# A minibinder against a glyoxalase-family domain

The target is a glyoxalase/fosfomycin resistance/dioxygenase domain-containing protein from the Bacteroidota/Chlorobiota group, possibly just one domain of it. The site is the exposed face of a helix, together with the neighbouring strands and a short loop. Every structure and outcome here is a computed prediction, not a laboratory measurement.

Target sequence: MRPTKIWANLGVKDVIATRKFYSALGFKPNEGYDKTDEITSFLFGNDDFVINFFVKDSLKNALRGEVADLSKGNEVIFTLWADHKDEADKWAVEVRNGGGKIFDEPAEFGPGYYGFGFSDPDGHKWNVFNC

Starting binder, 77 residues: NELKKELKEFLDQDFDKVKTSKSLYLKDEDKDIFYIVAYRPKNNTFKLIIVDGDTSKREKITEKEAKKIVKEFLKSQ

Computed backbone of the complex, before any changes:
């Protein structure tokens, strides 16, 4: 198998709140998929990696099973690259002001590594790295 | 308000008992400058990060210095 495209689908409680959060941070909306309270879609990175955010009931149907309870843990962390420590610090302020939760404050965490970690409104986890 | 409560809690905190990272995100209302006052229990260190537009400065500070900064912001509330 050699598929030419991949994207992610995540479950959220409130699609409108999710859209507001990622829009406030300046992420690029995936136009044409942002029309209902059932899905919001965003493009990430230079290659326009798609993440779809579905209301949990819709994702449950696609999974043929339960949606994970992120209050009990996370399997996945999404990593964003920052070109400079200053950019990472600026992004931490933007996330905090946009209603995200900083779970790991901006800091050096090894020789030549700098970053921070944040959660979206549903507890999906991201980190920002610079090295 | 919620910010004022956070500032007071920081000032009253016994940091020897803190097990997880703790931070305050403060805005200078007269300037478009943001301050991050953070405590790292792993190293028992305080840090000040000053974000001014696209640039930032980072420095290690003492608990006394951190609380002084927080007191100045509390007075402006």
């Amino acid at each position: 198998m050699r598929p030419t495209k991949i994207w992610a689908n995540l479950g959220v409680k409130d699609v409108i709140a999710t859209r507001k959060f990622y829009s406030a941070l300046g992420f690029k909306p995936n136009e044409g998929y942002d029309k209902t309270d059932e899905i919001t879609s965003f493009l990430f990175g230079n290659d326009d990696f798609v993440i779809n955010f579905f209301v949990k009931d819709s994702l449950k149907n696609a999974l043929r099973g339960e949606v994970a309870d992120l209050s009990k843990g996370n399997e996945v962390i999404f990593t964003l690259w920052a070109d400079h420590k200053d950019e990472a610090d600026k992004w931490a302020v933007e996330v905090r002001n946009g209603g995200g939760k900083i779970f790991d404050e901006p800091a050096e965490f090894g020789p030549g590594y700098y970053g921070f970690g944040f959660s979206d409104p549903d507890g999906h986890k991201w980190n920002v790295f610079n090295c | 308000n919620e910010l004022k409560k956070e500032l007071k809690e920081f000032l009253d905190q016994d940091f020897d008992k803190v097990k997880t990272s703790k931070s305050l995100y403060l805005k200078d209302e007269d300037k478009d400058i943001f301050y991050i006052v953070a405590y790292r229990p792993k190293n028992n260190t305080f840090k000040l990060i000053i974000v001014d537009g696209d640039t930032s400065k980072r420095e290690k500070i003492t608990e006394k210095e951190a609380k002084k900064i927080v007191k100045e912001f509390l007075k402006s509330q």

The target helix presents V93 among the charged residues K85, D86, D89, K90 and R96. Alongside it runs the stretch from I102 to F109, with E105 and P106 in the loop and Y114 nearby. The binder lays a four-stranded sheet across both features. Each variant is made from the running best, initially the starting design, and compared with it. All edit positions are the binder's.

## Beside the target loop

The first variant has R to K at position 40, on the binder's second strand, where the arginine rests against target A107. Predicted binding is essentially unaffected, and R40 stays. The lysine hydrogen-bonds to the backbone of target E105 instead, so one modest contact seems to replace another.

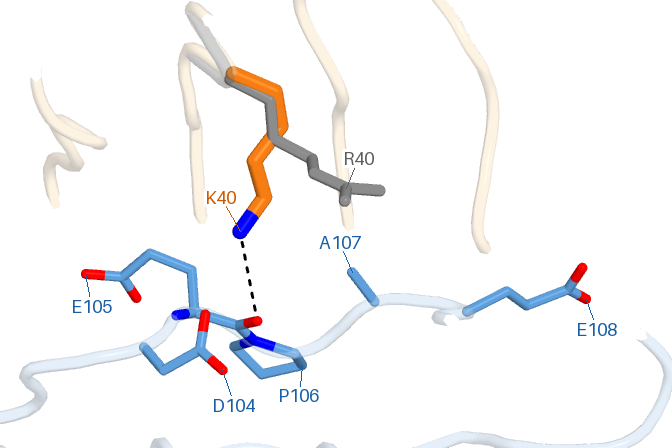
R to K at position 40, with the old side chain gray, the new one orange and target residues D104 to E108 blue. Only one of the repeated predictions is pictured each time, with dashes for its possible hydrogen bonds; the text follows the consensus of the predictions, so the two can differ.

Next is R in place of lysine on the third strand: K to R at position 47, where K47 only grazes target P106, A107 and E108. This binder is predicted to match the running best, and the edit is not kept. The arginine brushes target P106, A107 and Y114, while binder R58 gains packing against target D89, apparently too little to matter.

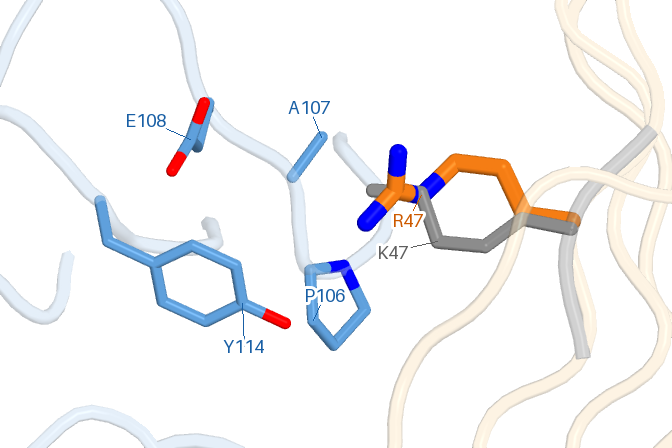
K to R at position 47, beside target P106, A107, E108 and Y114.

## Along the charged face of the helix

Three edits come together: E to S at position 6, K to Q at position 47 and V to N at position 51. Binder E6 forms a salt bridge with target R96, K47 skims the loop, and V51 sits against target D89, K90 and V93. What follows for predicted binding is severe impairment, and the edits are dropped. The binder has no reliable modelled placement. Putting a polar amide where valine packs is a plausible cause, but the three effects cannot be separated.

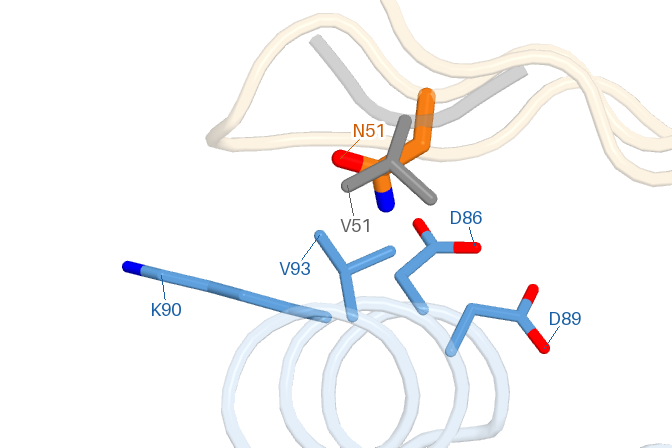
V to N at position 51, with target D86, D89, K90 and V93.

Another variant combines K to M at position 47, G to A at position 53 and S to A at position 56. Binder K47 lightly touches the target loop, as G53 does target K90. S56 nestles against target D86 and D89, hydrogen-bonding to both, with a backbone bond to D86 as well. I'd call this set a heavy loser for predicted binding, and it is discarded. No dependable pose emerges. I suspect the missing serine hydroxyl, although either other edit could contribute.

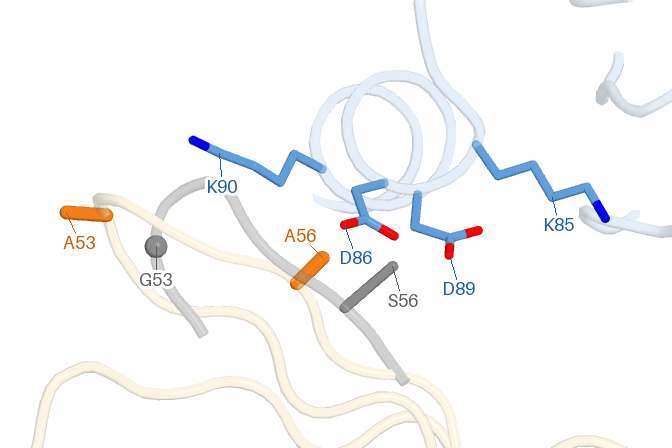
S to A at position 56 and G to A at position 53, with target K85, D86, D89 and K90.

R to Y at position 58 changes a fourth-strand arginine that lies against target K85 and Y114 and forms salt bridges with D86 and D89. The prediction is a far poorer binder than the running best, so R58 stays. The complex can no longer be modelled with confidence. Tyrosine offers packing surface but no positive charge, which this acidic patch probably needs.

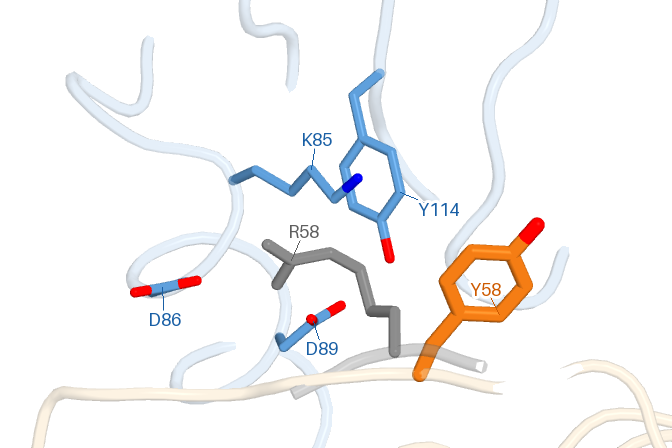
R to Y at position 58, with target K85, D86, D89 and Y114.

With N to K at position 43, the edit falls on a binder loop residue that has no lasting target contact. Computed binding is about the same, and N43 remains. The lysine finds no steady partner either, which probably explains the indifference.

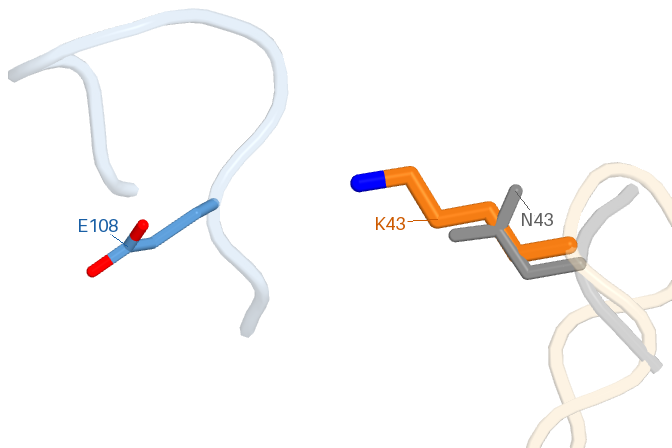
N to K at position 43, with target E108.

S to Q at position 56 replaces just the serine that hydrogen-bonds to target D86 and D89. This binder is predicted to underperform the running best by a wide margin, and the serine is retained. The variant's placement is uncertain. Glutamine can donate hydrogen bonds too, but it is probably too long for a spot where the binder's backbone itself reaches the helix.

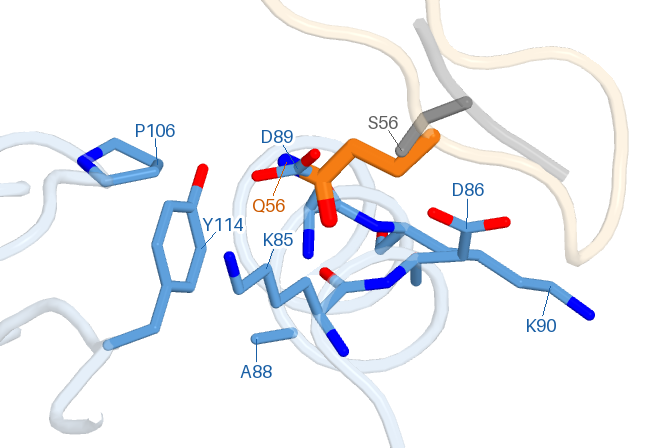
S to Q at position 56, laid onto the earlier design's pose, with target residues including D86, D89 and K90.

## Around target V93 and K90

The binder is next changed by Y to W at position 25, on the first strand. The tyrosine lies against target A92, V93, R96 and I102 and hydrogen-bonds to E105. Predicted binding is enhanced, and this becomes the running best. Tryptophan keeps those packing partners and adds target P106, while binder R40 gains a salt bridge to E105. Gone are the tyrosine's hydrogen bond, binder S23's contacts with E105 and binder E6's bridge to R96. Broader cover of this largely nonpolar patch, with the new bridge, may outweigh those losses.

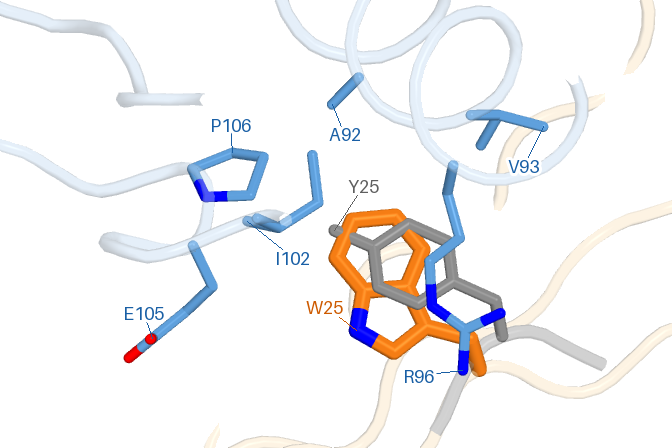
Y to W at position 25, with target A92, V93, R96, I102, E105 and P106.

F to Y at position 34 adds a hydroxyl to a second-strand ring that leans on target V93. I'd call it neutral for predicted binding, and F34 stays. The tyrosine still meets V93 and also touches and hydrogen-bonds to target N97. A bond at the rim may be worth little more than the bonds to water it displaces.

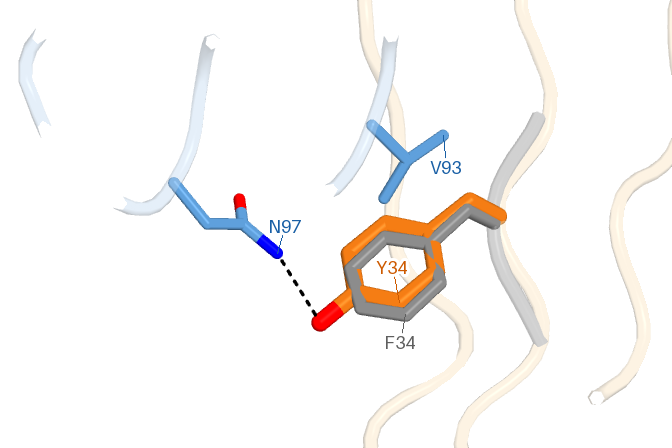
F to Y at position 34, with target V93 and N97.

D to L at position 54 alters a binder loop residue that forms a salt bridge with target K90. The expected result is a much poorer binder than the running best, and the edit is rejected. Leucine still lies against K90, while binder F34 reaches target N97 and binder R40 bonds to the E105 backbone. These contacts seem unable to compensate for leaving the lysine without its counter-charge.

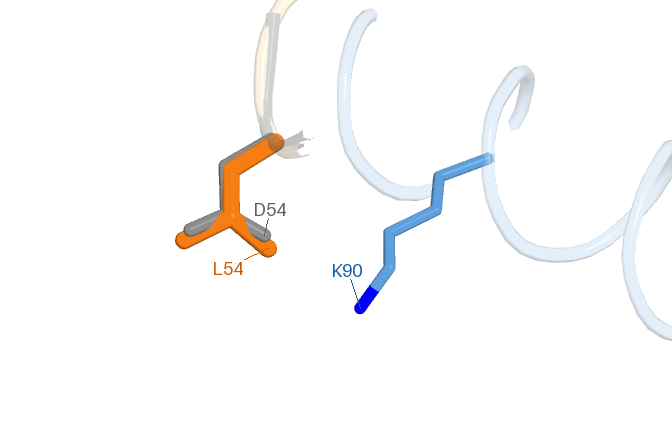
D to L at position 54, with target K90.

## The loop edge and the periphery

Here K to R at position 47 is examined with W25 in place, the lysine again only skimming target P106, A107 and E108. Modelled binding is enhanced, and R47 joins W25 in the running best. The arginine hydrogen-bonds to the backbone of target P106 and rests on A107. Binder S21 and S23 gain hydrogen bonds to target E105, while R40 gives up salt bridges to target D104 and E105. Since the same edit is neutral in the starting design, I infer that W25 subtly changes how the sheet meets the loop, letting the arginine engage.

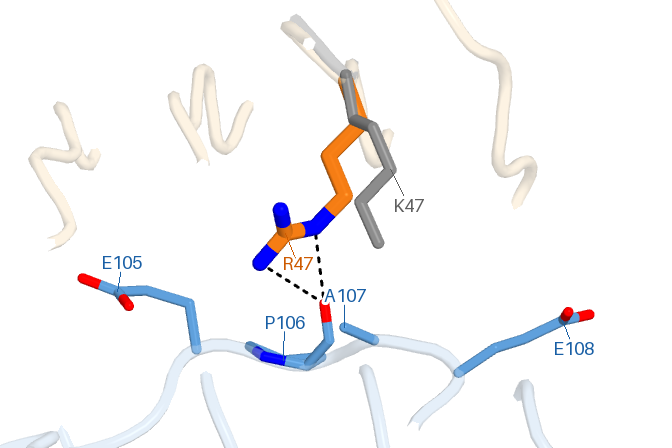
K to R at position 47, with target E105, P106, A107 and E108.

K to Q at position 42 removes a charge from a binder loop residue with no persistent target partner. The variant matches the running best in predicted binding and is not carried forward. Glutamine also stays clear of the target, so the charge here seems unimportant.

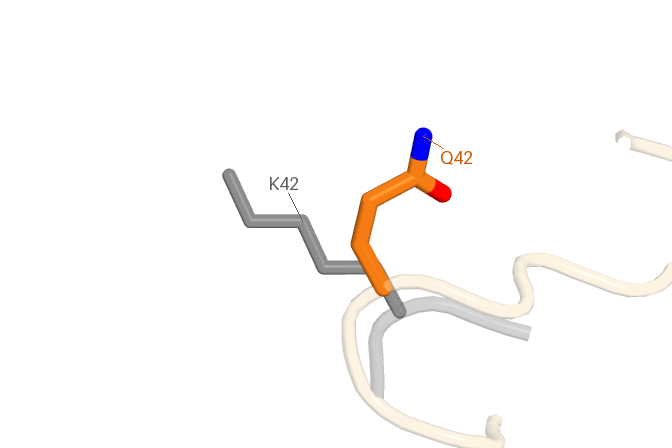
K to Q at position 42, with no target residue near enough to draw.

The binder is then changed by F to Y at position 34, R to I at position 40 and S to N at position 56. In the running best, F34 touches target V93, R40 hydrogen-bonds to the backbone of target E108, and S56 holds target D86 and D89. Predicted binding is greatly impaired, and none of the edits is kept. There is no trustworthy pose to inspect. Y34 alone is neutral in an earlier background, which points toward the other two. Crowding at position 56 would fit the glutamine result, but losing R40 may also count.

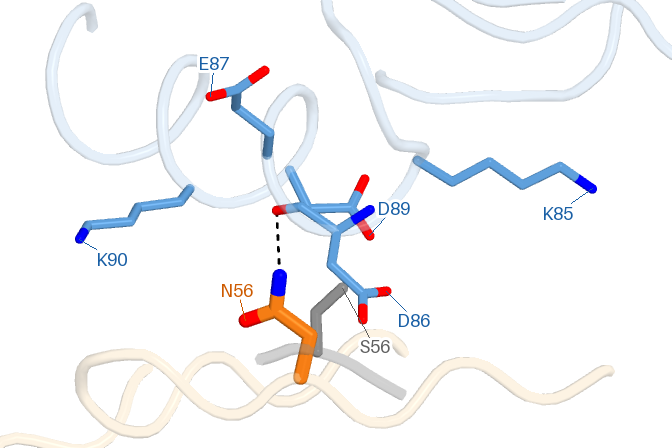
S to N at position 56, with target K85, D86, E87, D89 and K90.

S to K at position 76 lies in the binder's second helix, where the serine makes no regular target contact. I'd call this neutral for computed binding, and S76 remains. The lysine makes none either, presumably because it is too far from the site.

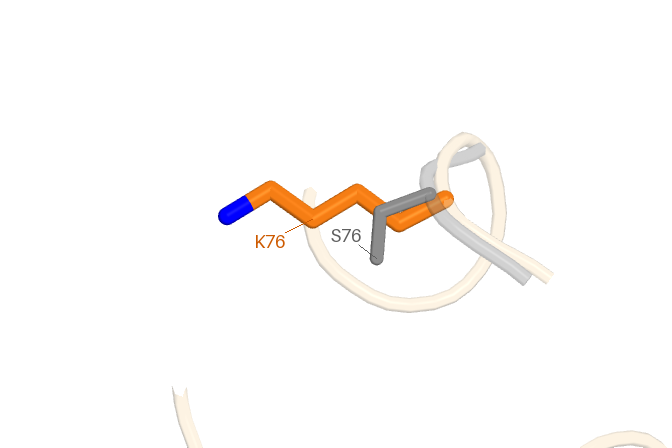
S to K at position 76, with no target residue close enough to show.

## The strands facing target E105 and V93

The next variant carries S to G at position 23, W to Y at position 25 and F to N at position 34. Binder S23 touches and hydrogen-bonds to target E105, W25 covers target A92, V93, R96, I102 and P106, and F34 leans on V93. The prediction is a better binder than the running best, and all three edits are carried forward.

G23 now bonds to target E105 through its backbone, Y25 gives up P106 but recovers its E105 hydrogen bond, and N34 still contacts V93. Binder E6 regains its bridge to target R96. Binder S21 settles against target D104 and moves its hydrogen bond to the E105 backbone. Perhaps glycine lets the strand approach the loop in a way that suits tyrosine, but no single edit can take the credit.

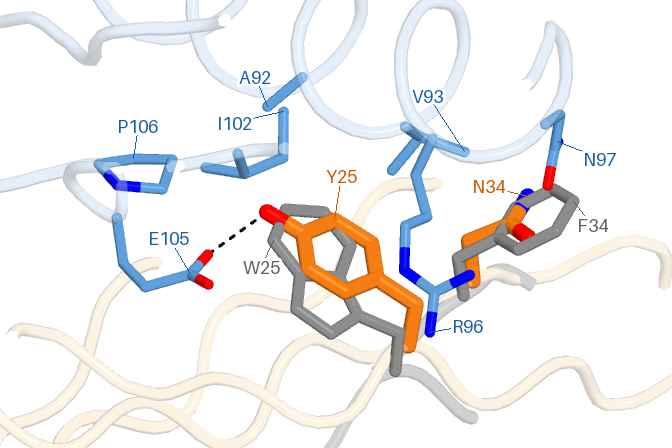
W to Y at position 25 and F to N at position 34, with target residues including V93, R96, I102 and E105.

K to R at position 22 concerns a first-strand lysine in glancing contact with target E105. Predicted binding is essentially unaffected, and K22 stays. Arginine makes the same marginal contact, so it seems to offer nothing new.

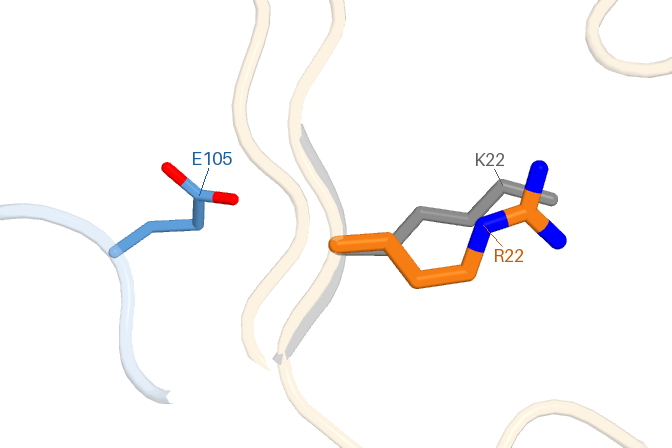
K to R at position 22, with target E105.

## The interface as a whole

The overall best design carries S to G at position 23, F to N at position 34 and K to R at position 47, with position 25 back at its original tyrosine. It is predicted to bind far better than the start, and its interface is modelled with confidence.

Final binder: NELKKELKEFLDQDFDKVKTSKGLYLKDEDKDINYIVAYRPKNNTFRLIIVDGDTSKREKITEKEAKKIVKEFLKSQ

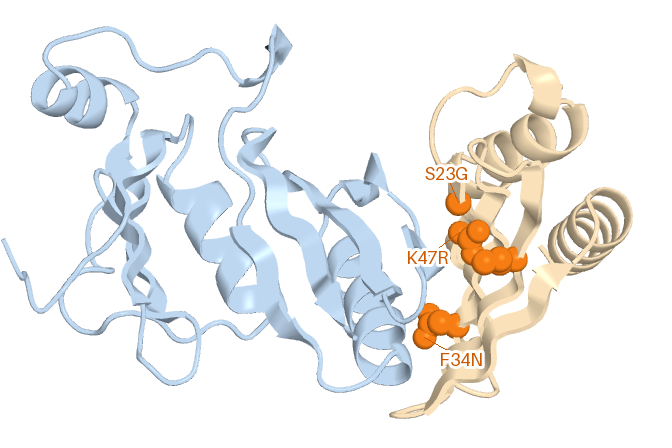
The whole final complex, with the target pale blue, the binder pale orange and side chains that differ from the start as orange spheres.

At the charged end of the target helix, the predictions favor closely matched polar partners: arginine at binder position 58 and a small serine at 56 for target D86 and D89, and aspartate at 54 for target K90. Tyrosine at 58, glutamine at 56 and leucine at 54 are each very costly alone, so avoid removing those charges or enlarging the serine. In the middle, the favored designs keep nonpolar I36, I49 and V51 against the helix and target P106, though none is tested alone.

Binder position 25 carries an aromatic ring over target A92, V93, R96 and I102. Tryptophan is favored in the starting context, while tyrosine serves well alongside G23 and N34. Position 34 touches V93 but need not be aromatic.

Along the target loop, the predictions favor hydrogen bonds involving backbone: from binder S21 and G23 to E105, R47 to P106, and R40 to E108. These contacts appear interdependent, and the benefit of R47 is isolated only beside W25, so an edit here is worth retesting when its surroundings change. The edits at binder positions 22, 42, 43 and 76, which have little or no target contact, bring no predicted gain.